# Minibinder designs against NADH dehydrogenase [ubiquinone] 1 beta subcomplex subunit 7 from Pentapetalae

Target sequence: MEVPGSSKKMIATQEEMVAAKVPLGYRDQCAHLLIPLNKCRQAEFFLPWKCEDERHVYEKCEYELVMERMLAMQKIREEEAKAKQNKLQGNGVPLIPKTANA

Starting minibinder: GISLNRAYREVMLVANFFINLSKEQGKEEIAEAFREMKKTIKSMYKSGEVKTADELVVAVKEQLAKKAKELGTDPLDLLVVDDRAYRAAMAKQ

All structures and binding effects here are computed predictions that await testing by experiment.

## 1. V14F/D82E

The predicted grip of the V14F/D82E variant on the target loosens relative to the starting design. In binder helix 1, Val14 packs against target Phe45, Phe46 and Leu47, whereas the bulkier Phe14 trades Phe45 for Pro48. In a binder loop, Glu82 still touches target Tyr26 but loses the hydrogen bond that aspartate made. Either change could be responsible, and neither is kept.

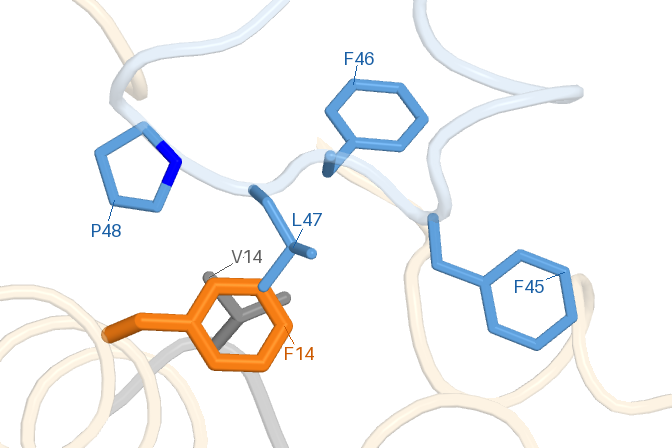
V14F beside target Phe45, Phe46, Leu47 and Pro48, with the old side chain gray, the new one orange and target residues blue. Here and below, any dashes link polar atoms that lie close in one sampled model; the description keeps to bonds found in a majority of the models.

## 2. E10L/L76F/V81Y

With E10L/L76F/V81Y, predicted binding improves. Leu10 in helix 1 meets target Pro48 and Trp49 as glutamate did, but without placing a charge against their rings. In the binder loop, Phe76 loses a backbone hydrogen bond to target Gln42 while extending its packing to Phe45 and Phe46. Tyr81 retains valine's contact with Phe46. Better coverage of this hydrophobic patch probably helps, though no mutation can be credited alone. This becomes the best design so far.

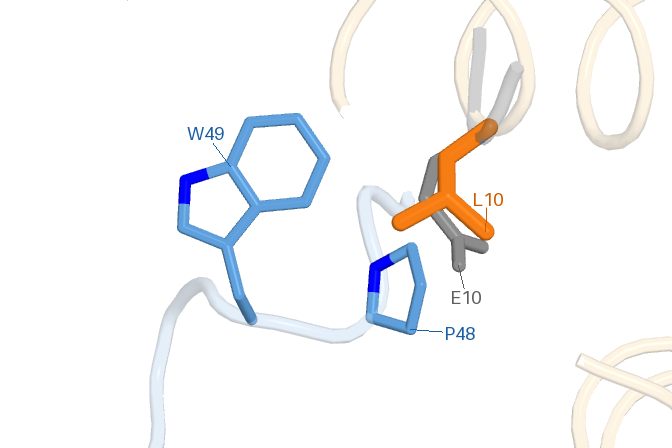
E10L with target Pro48 and Trp49.

## 3. V58A

Predicted binding to the target, given V58A, stays level. Neither side chain at this helix 3 position makes steady contact with the target, which plausibly explains the indifference. Val58 stays.

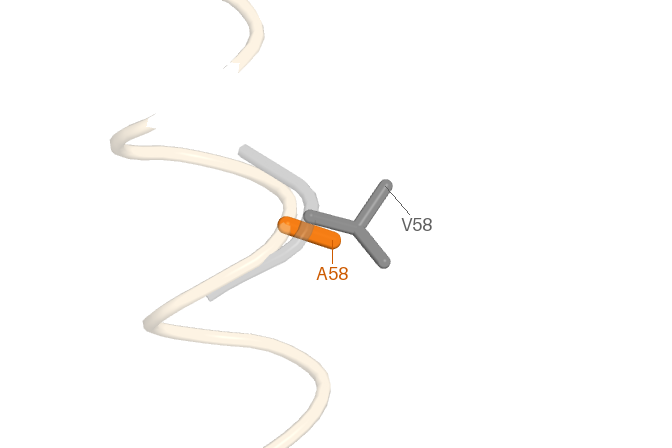
V58A, with no target residue near enough to be drawn.

## 4. K61S/F76Y/D77Y

The modelled grip of the K61S/F76Y/D77Y variant loosens sharply, and its placement on the target becomes uncertain. Serine cannot reproduce the salt bridge from Lys61, in helix 3, to target Glu44. Tyr76 adds a hydroxyl to a ring that packed against target Gln42, Phe45 and Phe46, and Tyr77 replaces an aspartate that made a backbone hydrogen bond with target Lys21. Any of these could contribute, and all are dropped.

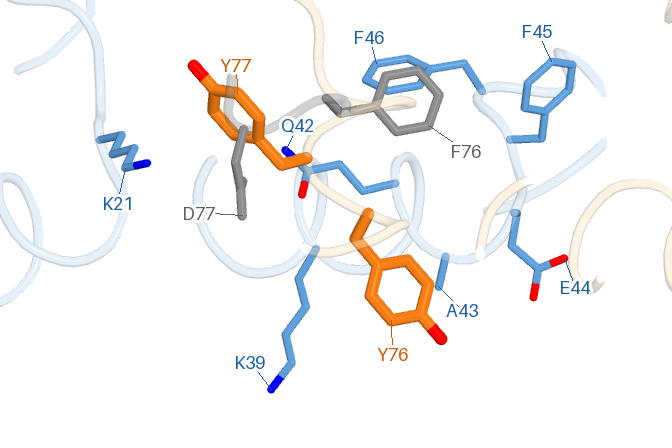
F76Y and D77Y, overlaid on the earlier design's pose, near target Lys21, Gln42, Phe45 and Phe46.

## 5. Y86R

With Y86R, computed binding holds steady. Tyr86 in helix 4 packs on target Phe46 and hydrogen-bonds to its backbone. Arginine keeps the packing, loses that bond and brings a positive charge near target Arg41. A new hydrogen bond from binder Arg84 to target Tyr26 may compensate. Tyr86 is retained.

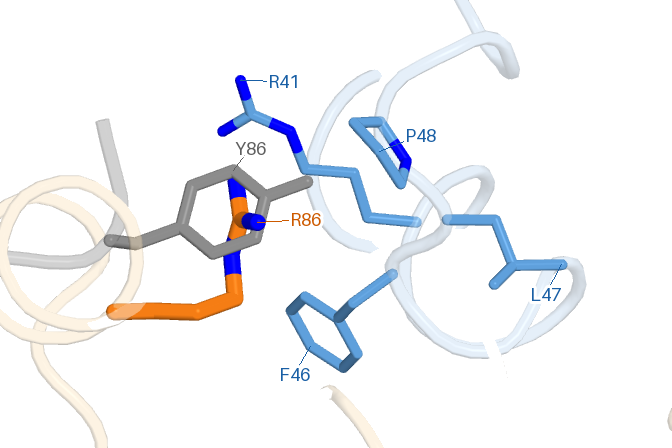
Y86R with target Arg41, Phe46, Leu47 and Pro48.

## 6. F18I/V57E/Y86K

Predicted binding, given F18I/V57E/Y86K, drops steeply, leaving no reliable bound arrangement. The variant removes both binder rings, Phe18 in helix 1 and Tyr86, that lay against target Phe46. It also puts a charge where Val57, in helix 3, packed on target Trp49 and Lys50. The combined loss of nonpolar surface is a plausible cause, and the variant is discarded.

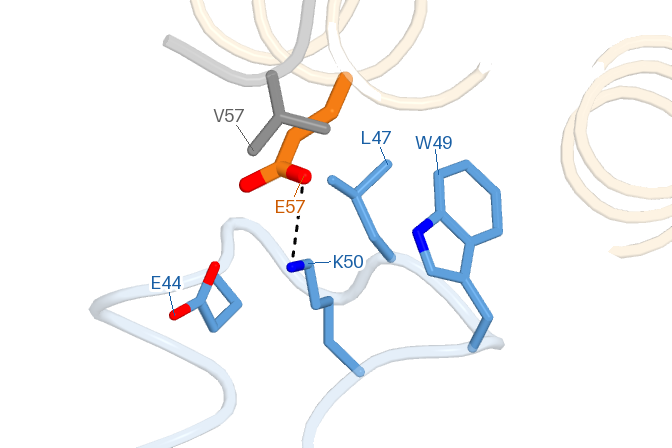
V57E with target Glu44, Leu47, Trp49 and Lys50.

## 7. L10F/F18H/K61M

The predicted grip of the L10F/F18H/K61M variant loosens greatly, with no dependable model of the complex. Phe10 adds bulk where leucine met target Pro48 and Trp49, His18 is a more polar partner for target Phe46, and Met61 has no charge to pair with target Glu44. Their effects cannot be separated, and none is adopted.

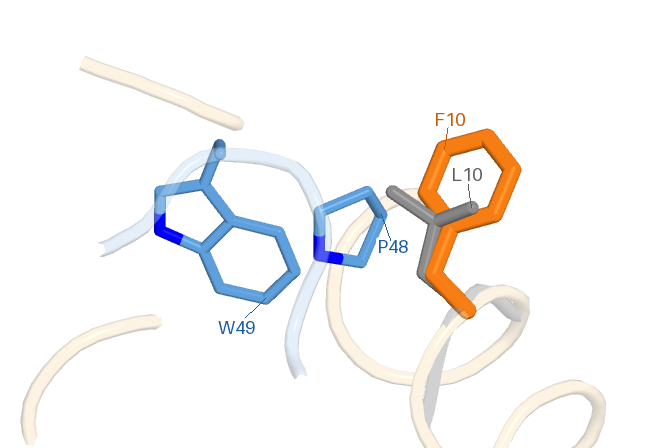
L10F, overlaid on the earlier design's pose, with target Pro48 and Trp49.

## 8. L10M/F34H/D83E

With L10M/F34H/D83E, predicted binding weakens. Met10 preserves the contacts with target Pro48 and Trp49. In helix 4, Glu83 keeps the salt bridge to target Arg41 and adds packing against Leu34, Leu37 and Tyr58. However, His34 in helix 2 loses phenylalanine's contact with target Phe45, and binder Val14 slips off Phe45 and Leu47. Those hydrophobic losses may outweigh the gains, and the variant is set aside.

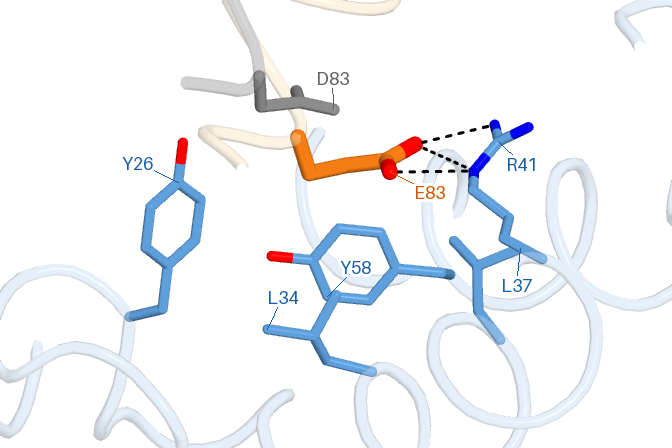
D83E with target Tyr26, Leu34, Leu37, Arg41 and Tyr58.

## 9. K61T/R87Y

Computed binding, given K61T/R87Y, drops a long way, and the binder cannot be placed with confidence. Both mutations remove a positive charge from a salt bridge: Lys61 paired with target Glu44, and Arg87, in helix 4, with target Glu62. Losing this charge pairing is a likely explanation, so both original residues stay.

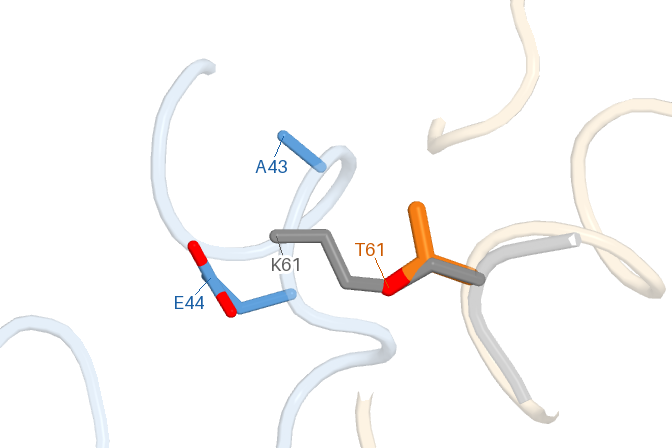
K61T, overlaid on the earlier design's pose, with target Ala43 and Glu44.

## 10. V14I

The predicted grip of the V14I variant neither tightens nor loosens. Like valine, isoleucine packs on target Phe45, Phe46 and Leu47, although binder Val11 and Val57 lose touch with target Leu47 and Trp49, respectively. The site seems to tolerate an extra carbon without rewarding it, and Val14 remains.

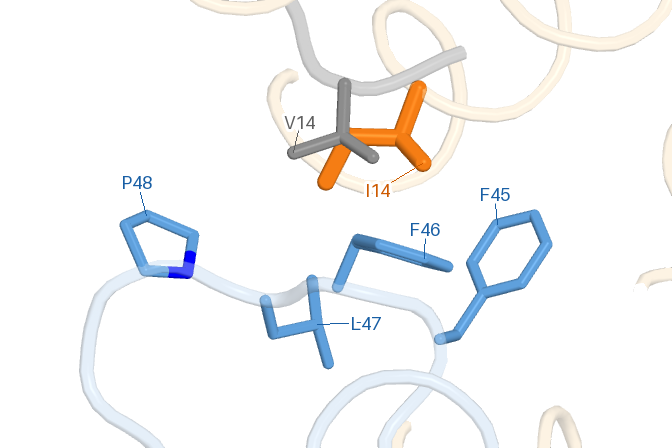
V14I with target Phe45, Phe46, Leu47 and Pro48.

## 11. I2S/F18Y

With I2S/F18Y, modelled binding weakens greatly. Ile2, in the binder's N-terminal loop, rested on target Trp49, and serine loses that contact, as does binder Val57. Tyr18 still packs on target Phe46, but its hydroxyl may suit the nonpolar surroundings poorly. The contacts do not fully explain so large a fall. Neither mutation is kept.

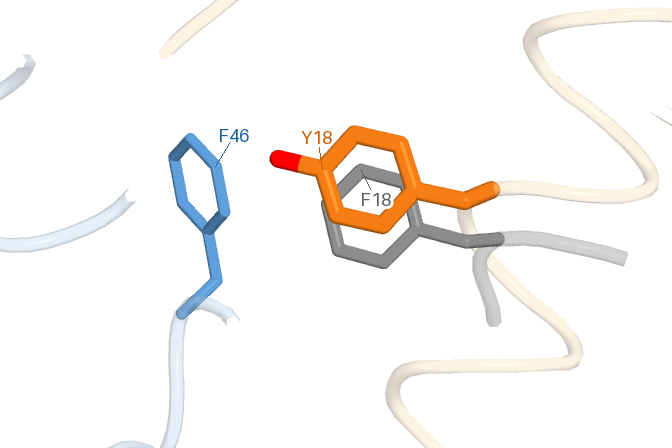
F18Y with target Phe46.

## 12. F18V/D83M

Predicted binding, given F18V/D83M, drops. The smaller Val18 no longer reaches target Phe46. Met83 does pack on Phe46, but gives up the salt bridge to target Arg41, which now has binder Arg87 unfavorably close. Both the lost ring and the lost charge could matter, and the variant is dropped.

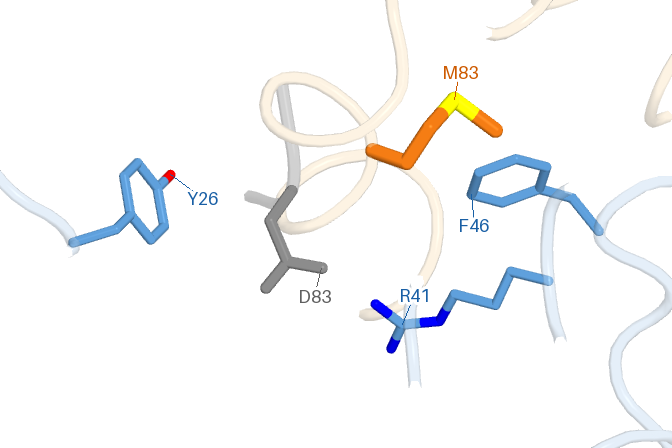
D83M with target Tyr26, Arg41 and Phe46.

## 13. I2T

The computed grip of the I2T variant is essentially unchanged. Threonine is branched like isoleucine and, unlike serine, maintains the contact with target Trp49. A partly polar side chain appears sufficient here, but with no gain, Ile2 stays.

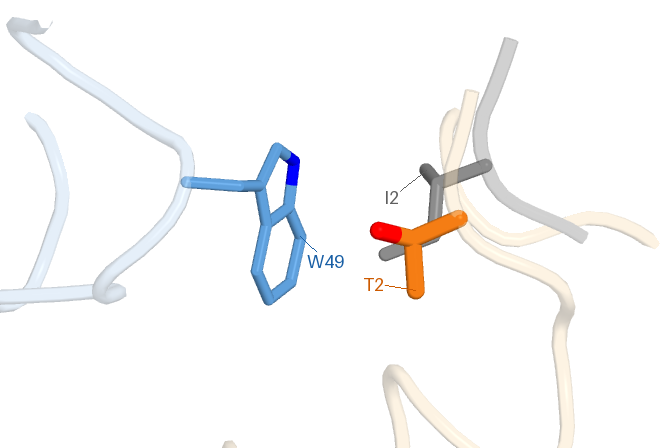
I2T with target Trp49.

## 14. L10V/F34I/F76R

With L10V/F34I/F76R, predicted binding weakens markedly. Val10 still meets target Pro48 and Trp49, but Ile34 loses target Phe45, and Arg76 touches only target Gln42, no longer Phe45 or Phe46. Binder Leu79 picks up both target rings, apparently without making up for the missing aromatic packing. The variant is not carried forward.

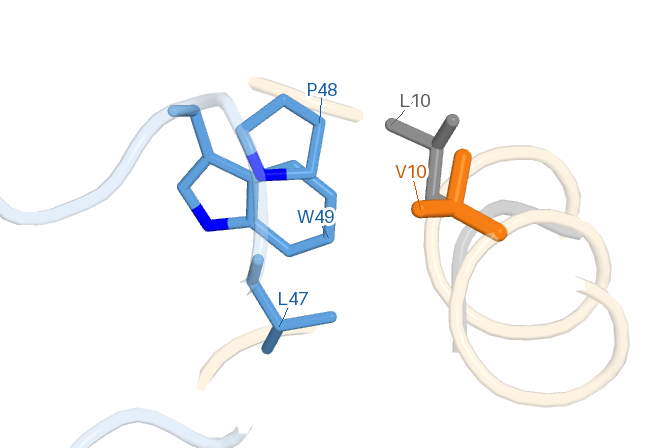
L10V with target Leu47, Pro48 and Trp49.

## 15. L64Y/L78N

Predicted binding, given L64Y/L78N, rises. Leu64 in helix 3 only grazed target Gln42 and Phe45, whereas the larger Tyr64 packs against Phe45. Binder loop position 78 has no steady target contact before or after. The added ring is the likelier source of the gain, though it is not tested alone. Both mutations enter the best design so far.

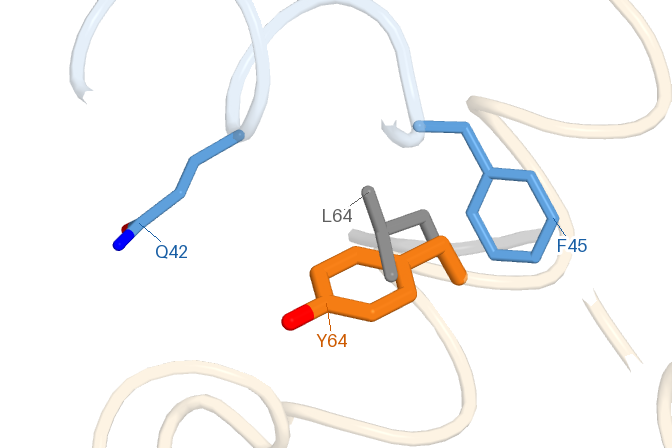
L64Y with target Gln42 and Phe45.

## 16. D83E

The predicted grip of the D83E variant tightens. In the best design so far, Asp83 contacts target Tyr26 and Leu34 and forms a salt bridge with Arg41, but sits close to the negative charge of target Glu62. Glutamate keeps the favorable contacts and loses that close approach, probably because its longer side chain repositions the carboxylate. It is carried forward. Its benefit here suggests that the setback in variant 8 came from the accompanying mutations or the different background.

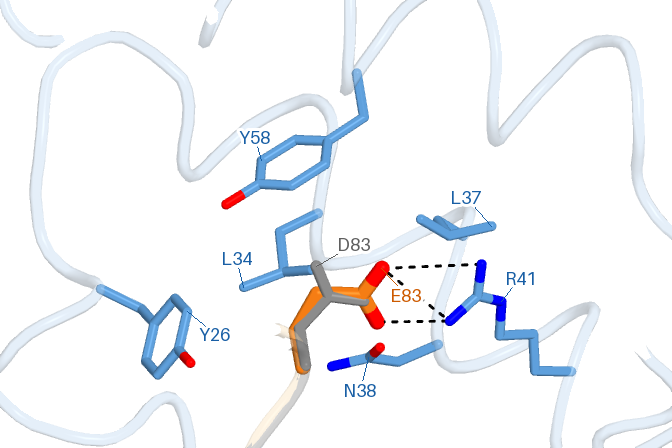
D83E with target Tyr26, Leu34, Leu37, Asn38, Arg41 and Tyr58.

## 17. E28T/D77Q

With E28T/D77Q, computed binding holds steady. Position 28 in helix 2 makes no steady target contact with either residue. Gln77 retains the backbone hydrogen bond with target Lys21 and adds a hydrogen bond to Gln42, which may gain little over bonding to water. Neither mutation is adopted.

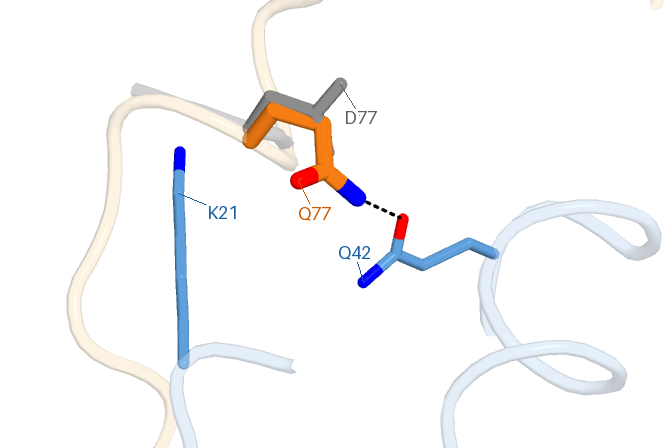
D77Q with target Lys21 and Gln42.

## The final design and what the target favors

The best design overall is variant 16, which carries E10L/L64Y/L76F/L78N/V81Y/D83E. It is predicted to bind far better than the starting design, with a confidently modelled interface.

Final sequence: GISLNRAYRLVMLVANFFINLSKEQGKEEIAEAFREMKKTIKSMYKSGEVKTADELVVAVKEQYAKKAKELGTDPFDNLVYDERAYRAAMAKQ

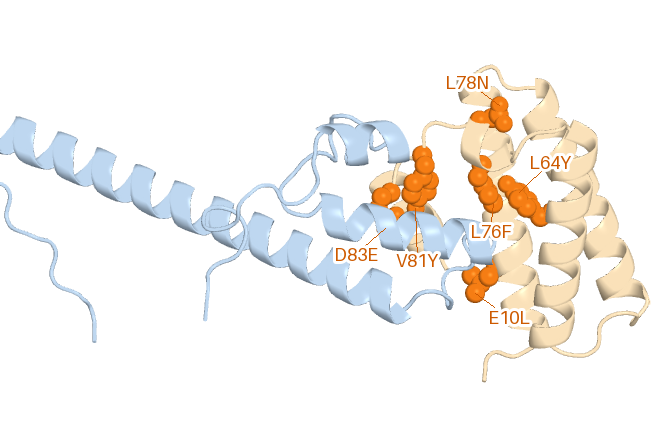
The final complex, with the target pale blue, the binder pale orange and side chains that differ from the start as orange spheres.

The predictions favor broad hydrophobic coverage of the target loop from Phe45 to Trp49. Binder Phe34, Tyr64 and Phe76 meet Phe45, while Phe18, Phe76, Tyr81 and Tyr86 surround Phe46. Aliphatic residues complete the cover: leucine at binder position 10, valine or isoleucine at 14, and valine at 57.

Around this patch, the models favor complementary charges: binder Lys61 for target Glu44, Glu83 for target Arg41, and Arg84 and Arg87 for the acidic pair Glu59 and Glu62. Binder Asp82 supplies a hydrogen bond to target Tyr26. There is some latitude at binder positions 2, 28, 58, 77 and 86.

The predictions argue against replacing binder Phe18, Phe34, Lys61 or Phe76, and against crowding position 14 with a ring. Each such change is tested only alongside others, so its individual cost remains uncertain.